Designing a minibinder against a Streptomyces STAS domain-containing protein

The target is a STAS domain-containing protein from Streptomyces, possibly just one domain of it: MLITHALDRGTLTVKVLHGLDITNRAAVAFQIEALVTTHHPEQVVLELPAGEPGPATLSAMARTQRMCRSLDIAFTVTGAPAHTQEADSQAPERLATGARRDR

The starting design is a minibinder of 76 residues: SELESLSEEELQEYLLARDIIDFVRDAGYEPLTIEEAKAFGRFMFRKMKEKGGGRYYPTDKDFDEWLKEFRKIIRQ

Backbone model:
Amino acid sequence: MLITHALDRGTLTVKVLHGLDITNRAAVAFQIEALVTTHHPEQVVLELPAGEPGPATLSAMARTQRMCRSLDIAFTVTGAPAHTQEADSQAPERLATGARRDR
Amino acid sequence: SELESLSEEELQEYLLARDIIDFVRDAGYEPLTIEEAKAFGRFMFRKMKEKGGGRYYPTDKDFDEWLKEFRKIIRQ
């Protein structure tokens, strides 16, 4: 299993479970495309696994972004900060703090 | 062939470069050569690291701005 998904009020959230490589980057992109064509979301949020993304990950994101742009779907990428929330662990300098700023 | 002799990391860099070329073409900008796209891929990773410690992912606006910045660098 390469991804899981959740659909909530027009938002398709896709969680990539493992680091991507040459052998699975295209399959992940195709699975996301299938979800988009099935559910017709207003936006897609791609949640990446922990760690720094590599070229295969950026490639899959670029393919997904191209598809979403052509369909007028909002596309956002996050790291895996949601799993590191306070209940599980501290939110470190990864992407966990991006949208929560109130300054 | 030289592609078959590339390390996995080098091959992944090449495949990303091809996706960059496609994205640039779809956006209607001047095309990048394969070598320019490889260099832009490395430039993108450096920008991601500088902007958020390697965990920052480019938005659509970031991509456009970073591409413009990159072209200024390689042209001059």

The site centers on a helical stretch of the target, where Pro55, Leu58 and Met61 offer nonpolar surface and Gln65, Arg66 and Arg69 offer polar and charged groups. The target's Ile22 and Arg25 also take part, as does a strand carrying Val77. The binder starts with its first helix across the site and further contacts from its other helices and a loop. Every structure and outcome here is computed, with no measured affinity behind it. Each trial mutates the incumbent, the best design so far.

1. Do F45L and D60S compromise recognition of the target? No, predicted recognition improves greatly. In the binder's second helix, Leu45 covers the target's Gly54, Pro55 and Leu58, as the bulkier phenylalanine does. In the third helix, Asp60's salt bridge to target Arg69 and hydrogen bond to Gln65 give way to a serine that rests against Gln65 and hydrogen-bonds to Arg69, partly through backbone. Smaller side chains may let the surfaces settle together, though neither mutation can be credited alone. Both carry forward.

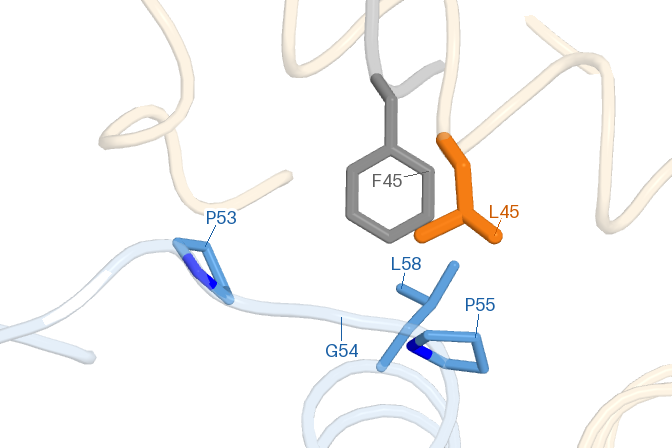
F45L beside target Pro53, Gly54, Pro55 and Leu58, with the old side chain gray, the new one orange and the target's residues blue. Here and below, any dashes link polar atoms that lie close in one sampled model; the text follows the consensus of the predictions, so the two can differ.

2. Will the target be bound less tightly after M48L and G54R? Yes, much less tightly, by prediction. Leu48, in the second helix, keeps methionine's contacts with target Pro53 and Leu58. The binder's loop residue Gly54 only grazes the target, and arginine there finds no lasting partner, while binder Ser60 loses its hydrogen bonds to target Arg69. The loop may need glycine's flexibility, or branched leucine may fit less well. The incumbent stays.

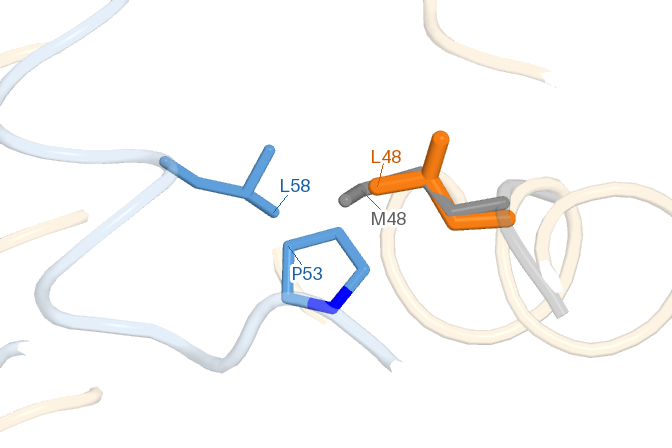
M48L with target Pro53 and Leu58, the old binder laid onto the new pose.

3. Do S7E, Q12E, R55K and Y57V affect how the binder binds? They seem to: modelled binding weakens sharply. The binder's loop residue Tyr57 spreads over target Leu48, Pro53, Met61 and Val77 through Gly79, whereas valine reaches only Met61 and Val77. That lost coverage is a plausible cost, as is binder Ser60's release of target Gln65 and Arg69. Binder Glu12 gains a hydrogen bond to the backbone of target Ile22, while the new Glu7 and Lys55 make little or no contact. None is kept.

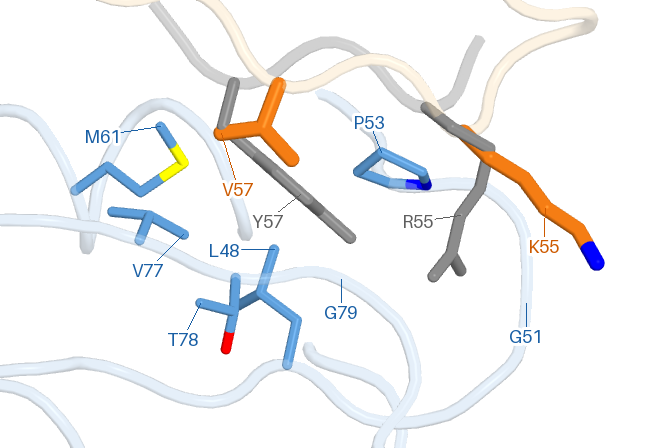
Y57V and R55K near target Leu48, Pro53, Met61 and Val77 through Gly79.

4. Are E8W, L15E, M48Y and F63Y likely to make the binder stickier? No, it is predicted to be far less sticky, and the incumbent stands. The variant cannot be placed reliably, so its contacts are unknown. In the incumbent, Glu8 and Leu15 touch target Ile22, Met48 lies on target Pro53 and Leu58, and Phe63 brushes target Ala62. Charge at binder position 15 or a rigid ring at 48 could disturb that nonpolar packing.

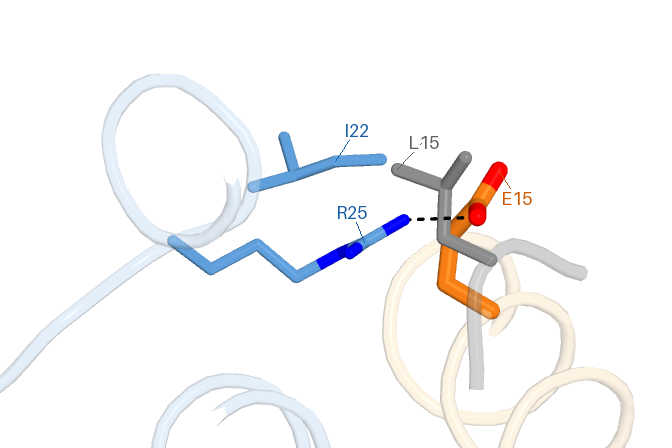
L15E beside target Ile22 and Arg25.

5. Suppose you could order the Q12E, R18L, F23L and Y57T variant: does it bind better or worse than the incumbent? Much worse in the prediction, with no dependable pose, so it is dropped. Binder Arg18 has no regular contact to lose, but Gln12 meets target Ile22, and Phe23 lies against target Gln65, Arg66 and Arg69. Threonine is probably too short to replace the broad face of binder Tyr57, though this trial cannot separate the causes.

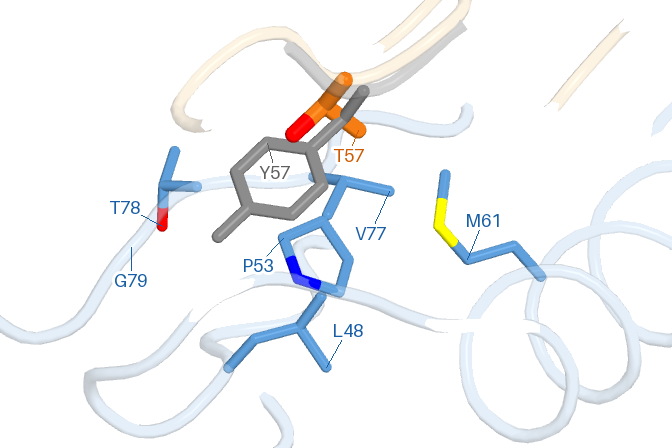
Y57T laid onto the earlier design's pose, among target Leu48, Pro53, Met61 and Val77 through Gly79.

6. Do E8H, L15D, L16D and M48F compromise recognition? Yes, computed recognition suffers badly, and no convincing complex emerges. The incumbent's Leu15 sits on target Ile22 and Arg25, and its Leu16 on target Pro55, Leu58 and Ser59. Aspartates are short and costly to bury, so they probably spoil this face of the first helix. The new rings at binder positions 8 and 48 may also matter. The incumbent remains.

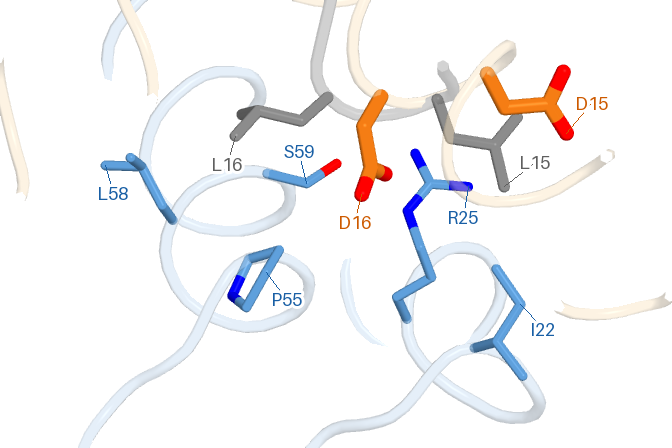
L16D and L15D laid onto the earlier design's pose, with target Ile22, Arg25, Pro55, Leu58 and Ser59.

7. Will the target be held less tightly after S5N, Q12E, S60D and R71K? Yes, the predicted hold is weaker, and nothing carries forward. Binder positions 5 and 71 stay out of contact, and Glu12 again bonds to the backbone of target Ile22. The restored Asp60 regains its salt bridge with target Arg69, but binder Asp64 loses its own, and serine's hydrogen bonds go too. The aspartates may compete for the arginine, which would favor serine at 60.

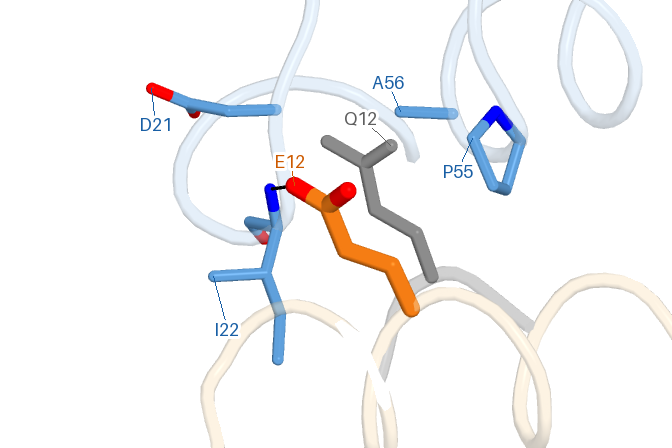
Q12E with target Asp21, Ile22, Pro55 and Ala56, the old binder laid onto the new pose.

8. Do E8Y, L15E, P58V and D64V make a difference to binding? They seem to: predicted binding falls steeply. Binder Tyr8 still touches target Ile22, Glu15 adds a salt bridge to target Arg25, and Val58 in the loop pairs backbones with target Val77. But the pose shifts, binder Val64 cannot bridge to target Arg69, and binder Leu11 and Leu45 lose packing. The new polar bonds apparently do not repay those losses, and the incumbent stays.

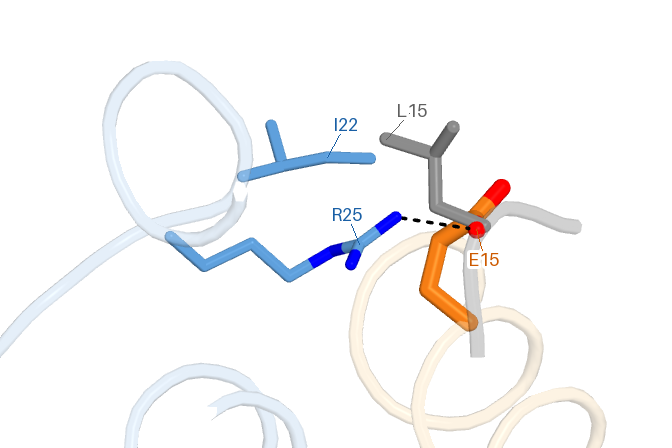
L15E with the target's Ile22 and Arg25.

9. Are L11H, D22E, F23Q and A27M likely to give a stickier binder? No, it is expected to be far less sticky. Along the first helix, His11 keeps contact with target Ile22, Glu22 forms a salt bridge with target Arg66, and Met27 hardly reaches target Arg69. Binder Gln23 hydrogen-bonds to target Gln65 but gives up phenylalanine's packing on Gln65 and Arg69, and the pose moves. Polar replacements at binder positions 11 and 23 may sacrifice useful nonpolar surface. The variant is set aside.

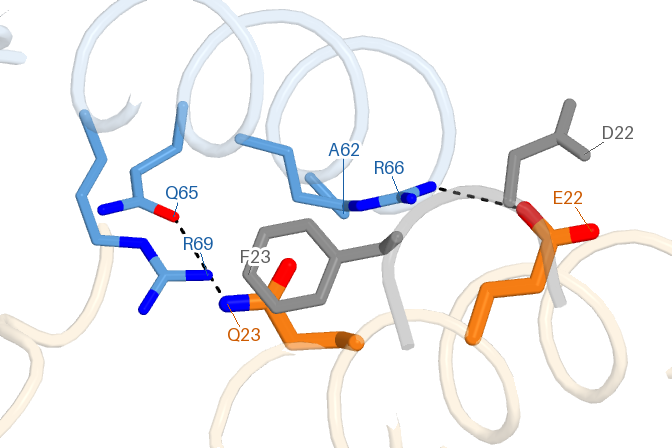
F23Q and D22E beside target Ala62, Gln65, Arg66 and Arg69.

10. Would a variant with Q12E, D22R, L45V and Y57R bind better or worse than the incumbent? Far worse, as computed, and its placement is too uncertain to read. Binder Asp22 lies against target Arg66, so arginine there would plausibly be repelled. Valine shortens the binder's reach toward target Pro55 and Leu58, and the new Arg57 puts charge where tyrosine covers largely nonpolar surface. Any of these could contribute, and the incumbent holds.

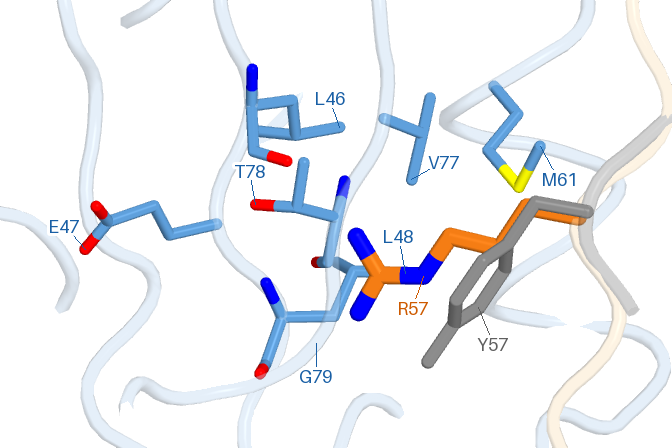
Y57R laid onto the earlier design's pose, near target Leu46, Glu47, Leu48, Met61 and Val77.

11. Do L11W and D19H compromise recognition of the target? Yes, severely in the prediction, which offers no trustworthy pose. The incumbent's Asp19 forms a salt bridge with target Arg25, hydrogen-bonds to Ser59 and rests against Arg63. Histidine lacks the negative charge that seems suited to this spot between arginines. Tryptophan at binder position 11 might also crowd target Ile22, so the blame cannot be assigned. Neither is kept.

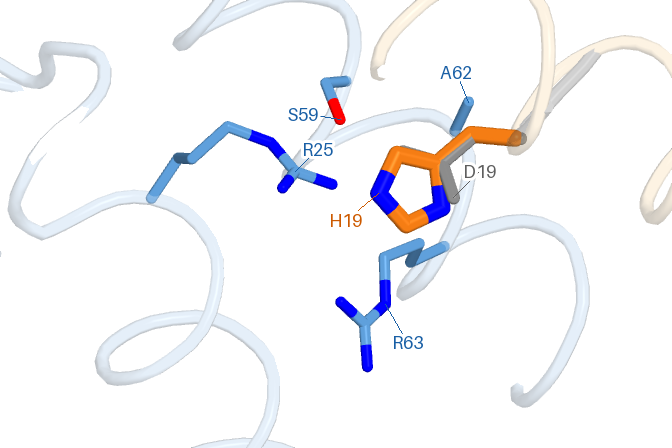
D19H laid onto the earlier design's pose, among target Arg25, Ser59, Ala62 and Arg63.

12. Will the target be bound less tightly after F23E and D26V? Yes, modelled binding is much looser. Binder Glu23 only skims the helix that phenylalanine leans on, while Val26 touches target Arg66 without aspartate's salt bridge. Binder Ser60 also loses its hydrogen bonds to target Arg69. Moving the acid one helical turn seems to forfeit both packing and charge pairing, so the incumbent stays.

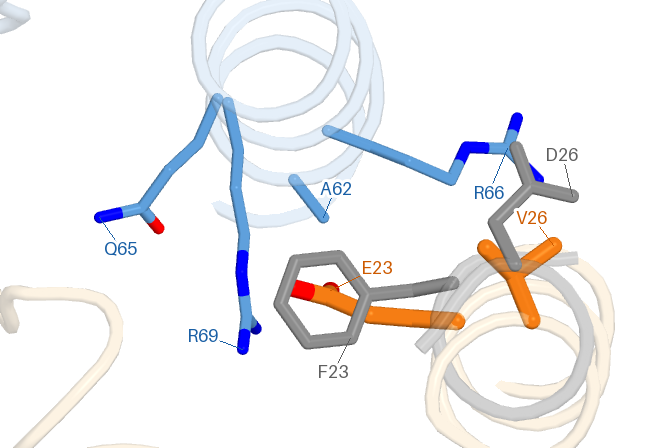
F23E and D26V facing target Ala62, Gln65, Arg66 and Arg69.

13. Do L45Y and K49E affect how the binder holds the target? They appear to: predicted binding weakens greatly, leaving no reliable pose. In the incumbent's second helix, Lys49 forms a salt bridge with target Glu52, an attraction that glutamate would likely turn into repulsion. Tyrosine may also be too bulky where leucine meets target Gly54, Pro55 and Leu58. Both mutations are discarded.

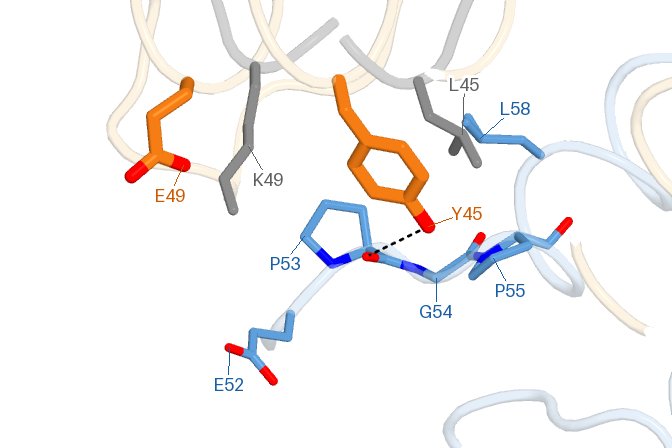
L45Y and K49E beside target Glu52 through Pro55 and Leu58.

14. Are Q12E, F23L, R55K and P58N likely to make the binder stickier? Yes, it is predicted to be stickier, in a shifted pose. Binder Glu12 adds a hydrogen bond to the backbone of target Ile22, and Leu23 keeps nonpolar packing on target Gln65 and Arg66 while trading Arg69 for Ala62. In the binder's loop, Lys55 lies along target Gly79, Pro81 and Ala82, whereas arginine has no stable partner. Binder Asn58 exchanges proline's contact with target Met61 for a hydrogen bond to Gln65 and backbone pairing with Val77, plausibly because removing proline frees a backbone amide. That pairing also appears in trial 8, and the other three mutations all occur in losing trials, so credit belongs to the combination. It becomes the incumbent.

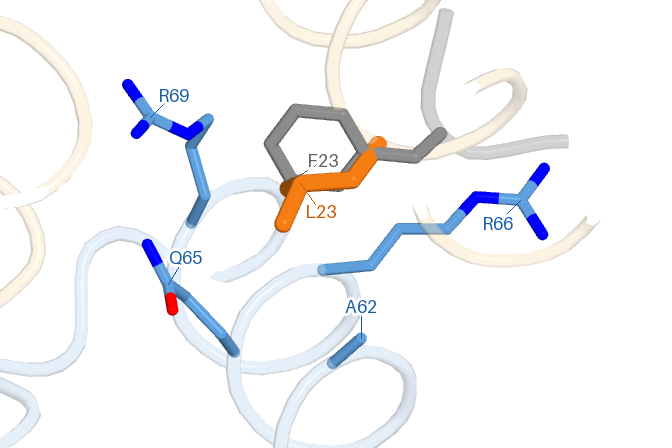
F23L among target Ala62, Gln65, Arg66 and Arg69.

15. If you order the Y29H, L45R, K55R and Y57P variant, should you expect better or worse binding than the incumbent's? Worse; predicted binding drops. Binder position 29 stays out of contact, and Arg45 gains a hydrogen bond to the backbone of target Pro53. In the loop, however, Arg55 loses lysine's contacts, Pro57 gives up tyrosine's packing on target Thr76 and Thr78, and binder Tyr56 releases target Glu52. A loosened loop is a likely explanation, and the incumbent stands.

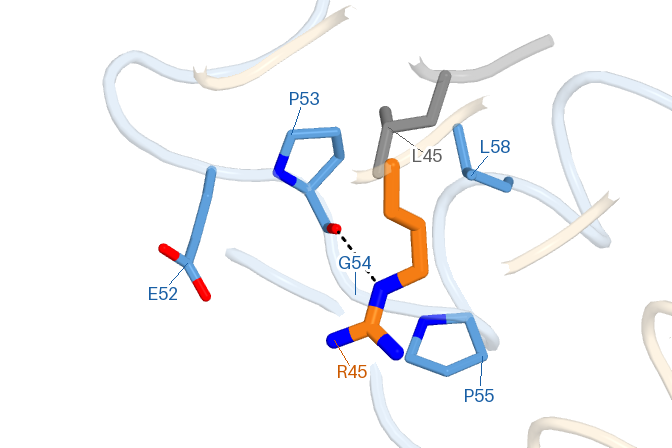
L45R beside target Glu52 through Pro55 and Leu58.

16. Do E8W and D26Q compromise recognition? Yes, computed recognition declines. Binder Trp8 removes a like-charge encounter with target Asp21 and lies on Ile22 and Thr23, contacts that do not explain a loss. Binder Gln26 hydrogen-bonds to the backbone of target Arg66 but lacks aspartate's salt bridge. That missing charge pair may be the cost, as in trial 12, although neither trial isolates it. The incumbent is unchanged.

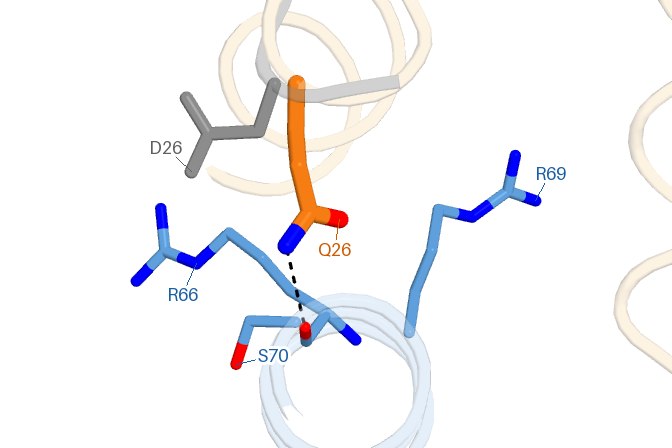
D26Q with target Arg66, Arg69 and Ser70.

The best design comes from trial 14. It carries Q12E, F23L, F45L, R55K, P58N and D60S, and is predicted to bind far better than the start, with a confidently modelled interface: SELESLSEEELEEYLLARDIIDLVRDAGYEPLTIEEAKAFGRFMLRKMKEKGGGKYYNTSKDFDEWLKEFRKIIRQ

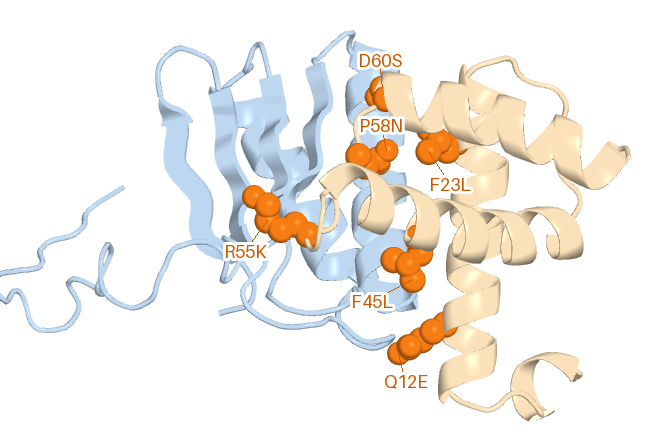
The whole final complex, with the target pale blue, the binder pale orange and the side chains that differ from the start as orange spheres.

So what does this target want from a binder? The predictions favor a first helix with nonpolar side chains at 11, 15 and 16, covering target Ile22, Pro55 and Leu58, and another at 23 against target Gln65 and Arg66. They favor acids at binder positions 19, 22 and 26, facing target Arg25 and Arg66, and at 64, facing target Arg69. The binder's other helices fare best with leucine at 45, methionine at 48 and a small, neutral serine at 60. Its loop does best lying along the target's strand, with Tyr57 and Lys55 supplying packing and Tyr56 and Asn58 supplying backbone hydrogen bonds.

Because the mutations come in groups, each preference is an inference. With that caution, the predictions argue against putting charge on the binder's interface leucines, replacing its Tyr57, removing the acids that meet the target's arginines, or introducing like charges opposite target Arg66 and Glu52.